# Mutating a minibinder against carbonic anhydrase

The target was carbonic anhydrase: MNGEEALKRLLDGNKKYMSGTLAAKDVKKAREATKNGQHPFVTILCCSDSRVPPELVFDANVGEIFIVRNAGNCVDTLTLGSIEYGVEHLHTPLLVVLGHEKCGAVTAACQGNVCPPNIAAIMEKIKPAVDKKGNEGVEQTIVCNLDVVSNEIRRRSEIVRHLEKEKKLKVVEMKYYFEDGRVEIIA

The starting binder was: QDELTDAELAQILLRARQRRRERLGDDYDRYAAAGDDDDDNYGIYSNDVFYDRIIARLLGIPQ

Predicted starting complex, target first:
Amino acid sequence: MNGEEALKRLLDGNKKYMSGTLAAKDVKKAREATKNGQHPFVTILCCSDSRVPPELVFDANVGEIFIVRNAGNCVDTLTLGSIEYGVEHLHTPLLVVLGHEKCGAVTAACQGNVCPPNIAAIMEKIKPAVDKKGNEGVEQTIVCNLDVVSNEIRRRSEIVRHLEKEKKLKVVEMKYYFEDGRVEIIA
Amino acid sequence: QDELTDAELAQILLRARQRRRERLGDDYDRYAAAGDDDDDNYGIYSNDVFYDRIIARLLGIPQ
């Protein structure tokens, strides 16, 4: 499966999610089939927001998505190691940076909230997007943060840059919407 | 049919390009001119060539 095929598979799944026609899944069979190894078709960096469950949003079964997840879909050394594991070790042809509307982490960063030290570290990761687009609003900052995150991944990971240059990987940006369940391709 | 048709997928990609153009404004043409073969221009505008190739194939336009 190449990056184009992986992208279509995600968008097909999202169409089913939006229409309430998710495929029936034999979870026991899928669990048994993957007990000795995983072969996901995509790596997704997304927010930990409980309303953004990638397997439901994209109609995916056990073992199909390699998920990297934290509050605000941010990058640090551990998340970068997980991303590289997915795209290089597991050979996923697609990396999705998935943001979502009304992201609480981006909202808090835009408001300048005083946070305890570990939450404040999340705010620091979002700050470049706030500096660029915070005055335009939270939703514009959410979109800007997808670019910030994708650029940080490329800047910090020679592995990602090499895979993209060899056309073994595509990095795309998406935004999920609560109103209708759609994902939008941002970049 | 629950899967996207070629026409539906092409329309999703075309709308996404239009929204990127609106978001980037004056900057869009600079990013689009860089193309996806430019090693120094990863990110939003390098992907437009990827999407445009998909669109062209889905619509039967010679590449």

All structures and binding effects described here were computed, not measured.

## The binder's first and third helices

The first variant combined A16E and R23I in helix 1, and I'd call it a heavy loser for predicted binding. A16 had rested against the target's I185, while R23 had touched the target's V143 and formed a salt bridge with its D147. The variant had no reliable binding pose. Placing a charge beside a hydrophobic residue and removing an ion pair could each have hurt.

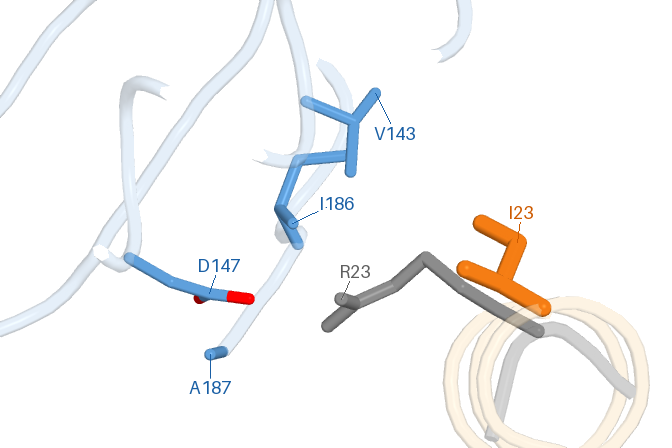
R23I overlaid on the parent's pose, with the old side chain gray, the new one orange, and target residues V143, D147, I186 and A187 blue. In every panel, a dashed line is a polar contact in that particular model; the text follows the consensus of the predictions, so the two can differ.

Introduced into the parent sequence, still the starting design, I54N produced a large predicted loss in binding. I54, in helix 3, had leaned on the target's E4, and the mutant could not be placed with confidence. Asparagine is polar and a poor helix former, so both packing and the helix itself may have suffered.

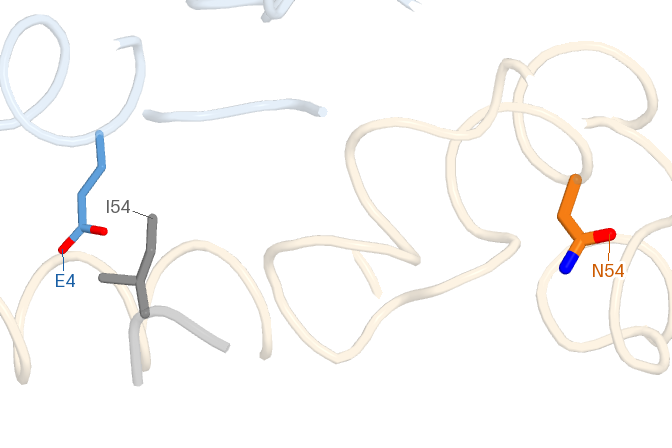
I54N overlaid on the parent's pose, beside the target's E4.

## The N-terminal loop and the helical contacts

With E3R and R20Y engineered in, the binder became a looser partner in the prediction. In the N-terminal loop, R3 relieved a like-charge pairing with the target's D12 and kept a backbone hydrogen bond to its K15. In helix 1, R20 had reached the target's I186 and A187, but Y20 reached only A187. That lost packing, or accompanying shifts in helix 3 contacts, may have outweighed any electrostatic benefit.

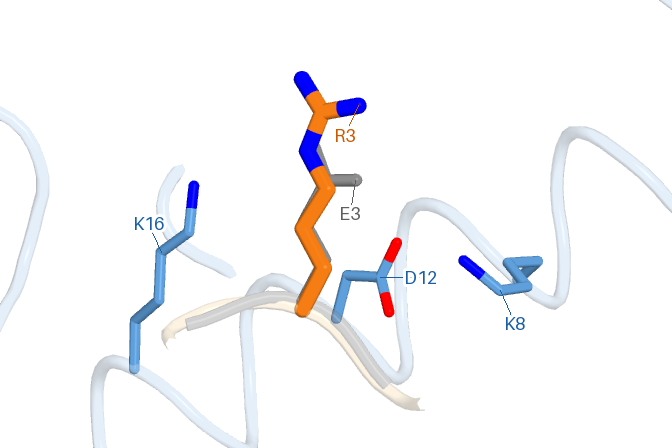
E3R with the target's K8, D12 and K16.

I'd call F50M a loser for modelled binding. The phenylalanine in helix 3 had spanned the target's G3, E4 and K170, bridging a helix and a strand. Methionine held only K170, suggesting that a narrow, flexible chain could not cover the same surface as a ring.

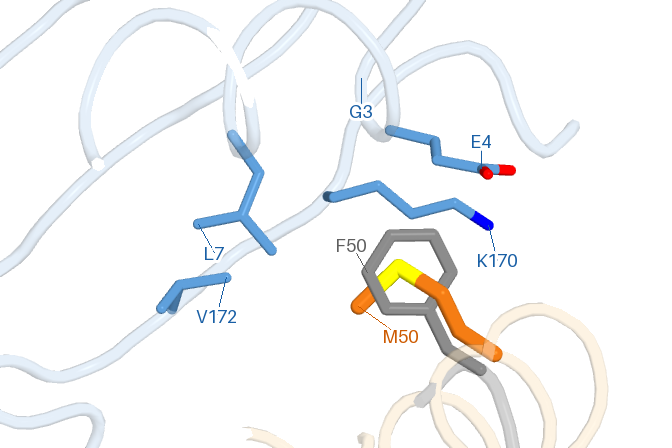
F50M with the target's G3, E4, L7, K170 and V172.

Added to the parent sequence, D2A, D39E and N47L caused a steep drop in predicted binding. In the binder's loops, A2 only grazed the target's K16, and E39 lost the salt bridge to its K165. In helix 3, L47 still touched the target's A187 but could not replace asparagine's hydrogen bond to the V171 backbone. No single mutation could be blamed.

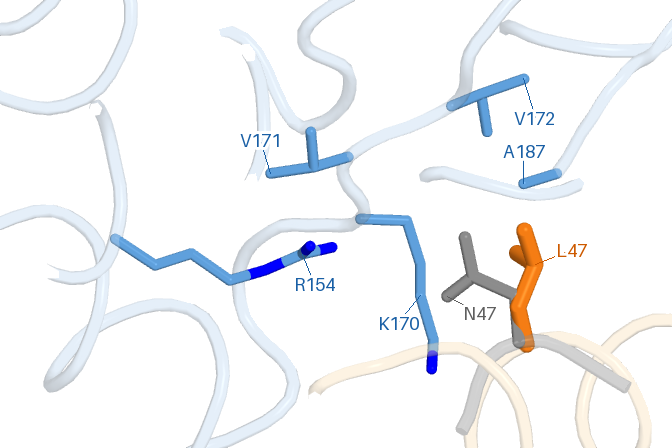
N47L with the target's R154, K170, V171, V172 and A187.

R23K made the binder a looser predicted partner. Lysine preserved the salt bridge to the target's D147 but gave up the contact with its V143. Positive charge alone was apparently insufficient, and arginine's longer reach and flat tip probably supplied useful packing.

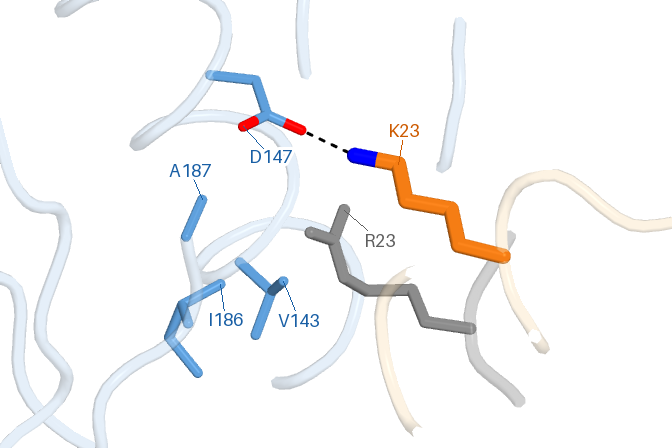
R23K with the target's V143, D147, I186 and A187.

## Along helix 1

I'd call L9F a winner for predicted binding. Leucine had touched the target's K8, and the larger ring reached its L11 too, plausibly burying more hydrophobic surface on that helix. The binder's Y51 lost contact with the target's L7, as it had in several weaker variants, so that contact seemed dispensable. L9F joined the parent sequence.

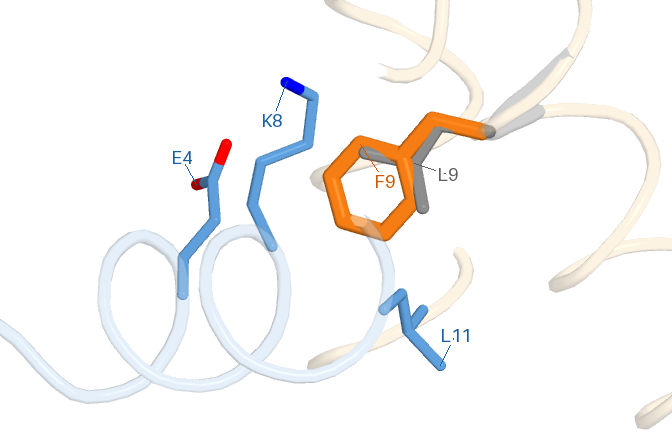
L9F with the target's E4, K8 and L11.

Introduced into this new parent, D2S, R20M and Y31A produced a computed gain in binding. S2 only brushed the target's K15, where aspartate had rested on its K16. M20 kept the contact with the target's A187, and position 31, in helix 2, had no lasting target contact before or after. Elsewhere, the binder's I12, R23 and N47 picked up interactions with the target's I185, D147 and K170, respectively. The mutated residues' own contacts did not explain the gain, but all three were carried forward.

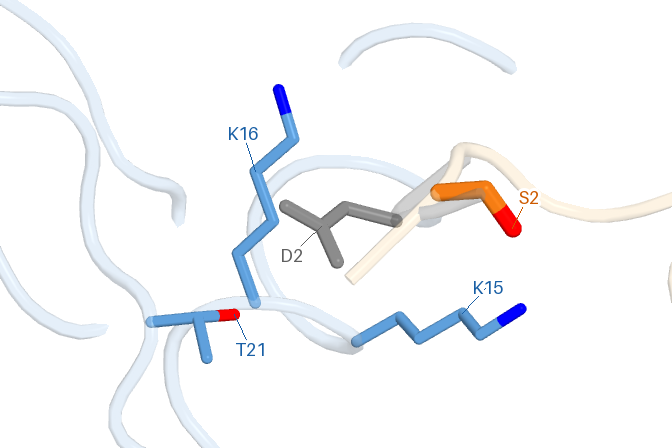
D2S with the target's K15, K16 and T21.

Once R19M and R23H were built in, the target was predicted to find the binder a far looser partner. The arginines had formed salt bridges with the target's E184 and D147, and R23 had also hydrogen-bonded to its I186 backbone. Neither replacement made steady contact, and the binder adopted a different pose. Together, these arginines probably held helix 1 in register.

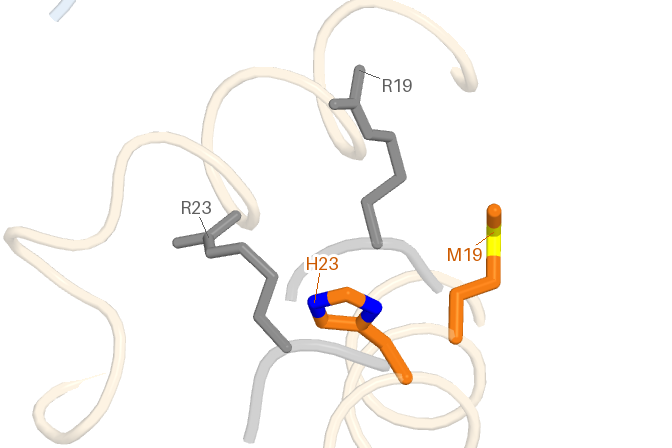
R23H and R19M, with the parent binder overlaid on the new pose and no target residue close enough to draw.

## Helix 3, the loops and the target's N-terminal helix

I'd count N41L with N47S, both in helix 3, as a predicted win. Position 41 made no steady target contact in either form. S47 retained a hydrogen bond to the target's K170 and contact with its A187, but dropped the bond to its V171 backbone. Meanwhile, the binder's Y42 gained the target's E164, and F50 gained its G3. The helix may have settled more comfortably, and both mutations entered the parent sequence.

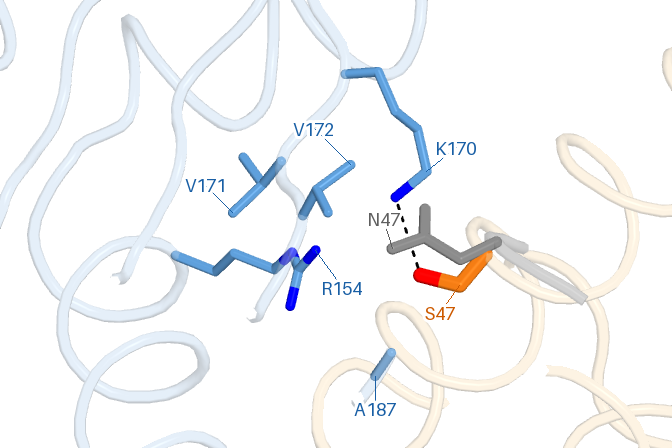
N47S with the target's R154, K170, V171, V172 and A187.

In that parent, S2D and D36E produced no net change in predicted binding. D2 stayed against the target's K16 and added a hydrogen bond to its T21. D36 had skimmed the target's K165, whereas E36 formed a salt bridge with its K167. Polar contacts on loops often barely repay the cost of displacing water and restricting motion, which may have applied here. Neither mutation was kept.

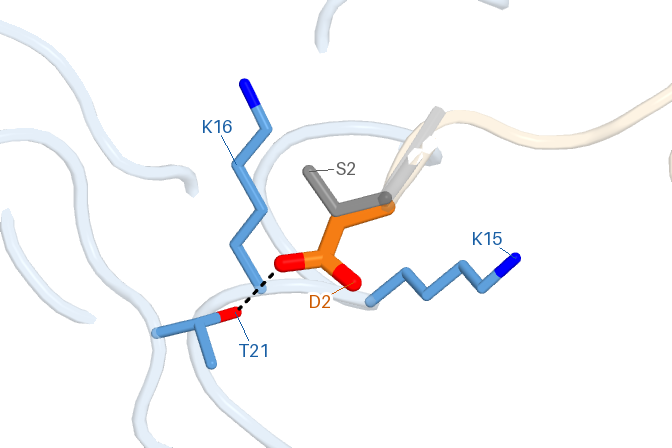
S2D with the target's K15, K16 and T21.

Engineering F9D and R19A into helix 1 made the binder a much looser partner in the model. F9 had nestled against the target's L7, K8 and L11, and R19 had paired with its E184. No dependable pose remained. The variant put a charge on a largely hydrophobic patch and deleted a salt bridge, either of which could have been costly.

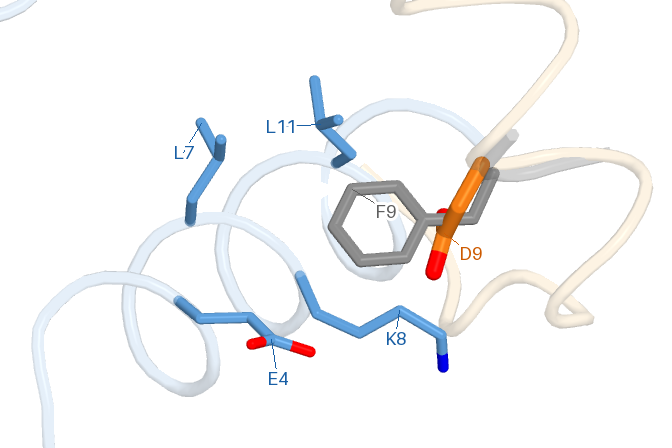
F9D overlaid on the parent's pose, with the target's E4, L7, K8 and L11.

I'd call S47I neutral for predicted binding. Isoleucine gave up the hydrogen bond to the target's K170 but still touched its A187, while the binder's Y42 gained a bond to the target's E164 backbone. A polar side chain thus appeared optional here, which cautioned against blaming N47L alone for the earlier triple mutant's loss. The parent kept serine.

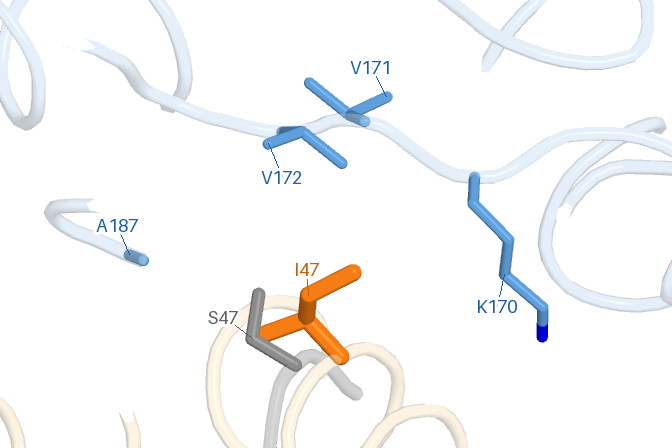
S47I with the target's K170, V171, V172 and A187.

Placed in the parent sequence, E3R, E8L and F50L produced a large loss in computed binding. E3 had sat against the target's D12, E8 had formed a salt bridge with its K15, and F50 had covered its G3, E4 and K170. With no trustworthy pose for the variant, the cause stayed uncertain. Losing the ring fitted the F50M result, though the other mutations may have contributed.

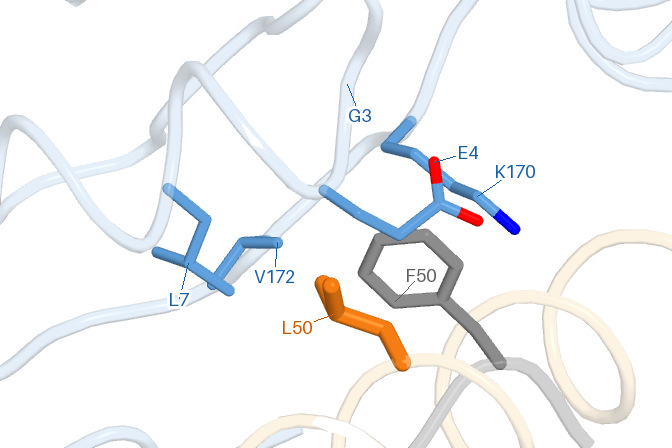
F50L with the target's G3, E4, L7, K170 and V172.

## The target's C-terminal strands

With S47N restoring the original residue, the binder was an essentially unchanged partner in the prediction. Asparagine kept serine's contacts and added hydrogen bonds to the backbone of the target's V171 and A187, to no evident advantage. This hinted that the earlier paired gain owed more to N41L than to N47S. Serine stayed.

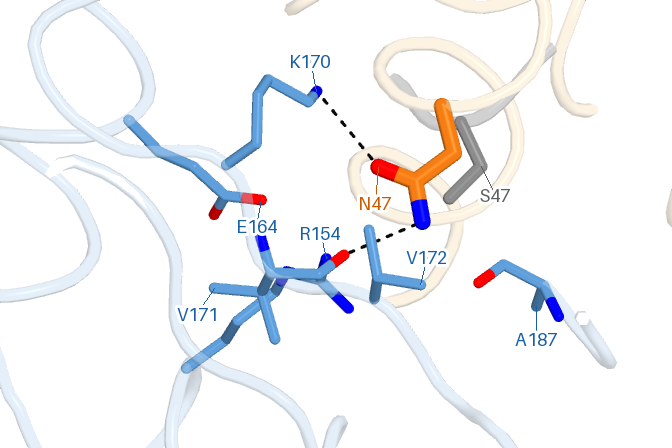
S47N with the target's R154, E164, K170, V171, V172 and A187.

I'd call L24M with Y51W a loser for predicted binding. Position 24, in helix 1, only grazed the target's D147 either way. In helix 3, W51 still lay against the target's I185 and A187 but lost tyrosine's hydrogen bond to the A187 backbone, and the binder's S47 also slipped off A187. The missing hydroxyl or bulkier ring was a plausible cause, although Y51W was never tested alone.

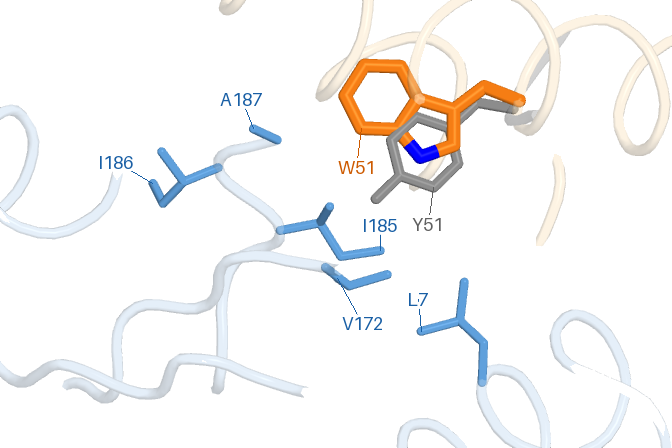
Y51W with the target's L7, V172, I185, I186 and A187.

## The whole interface

The best design carried D2S, L9F, R20M, Y31A, N41L and N47S. It was predicted to bind far better than the start, with a confidently modelled interface.

Its sequence was: QSELTDAEFAQILLRARQRMRERLGDDYDRAAAAGDDDDDLYGIYSSDVFYDRIIARLLGIPQ

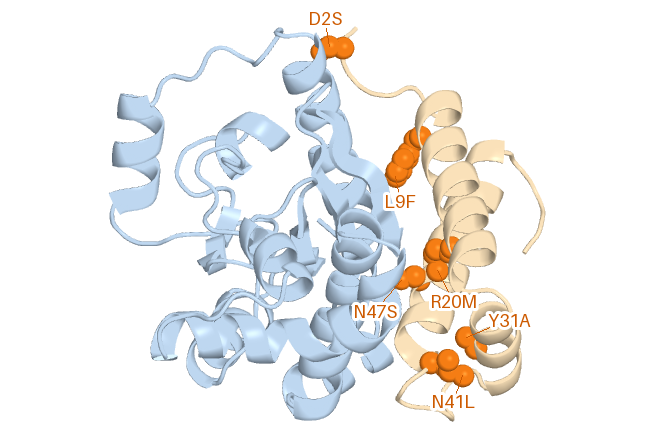
The final complex, with the target pale blue, the binder pale orange, and side chains that differ from the start as orange spheres.

So what did this target want? The predictions favored aromatic rings against its N-terminal helix: the binder's F9 over the target's L7, K8 and L11, and F50 across its G3, E4 and neighboring K170. They also preferred isoleucine to asparagine at binder position 54, and arginine to lysine at 23, where it combined packing with a salt bridge to the target's D147. Single mutations supported each of these preferences.

Less directly, the predictions favored keeping the binder's R19 opposite the target's E184, E8 opposite its K15, a small A16 beside its I185, and Y51 bonded to its A187 backbone. Binder position 47 accepted serine, asparagine or isoleucine, and extra polar contacts there or in the loops brought no predicted benefit. The changes to avoid were trading the rings for smaller side chains, replacing the arginines at 19 and 23, and putting charges against the target's hydrophobic patches.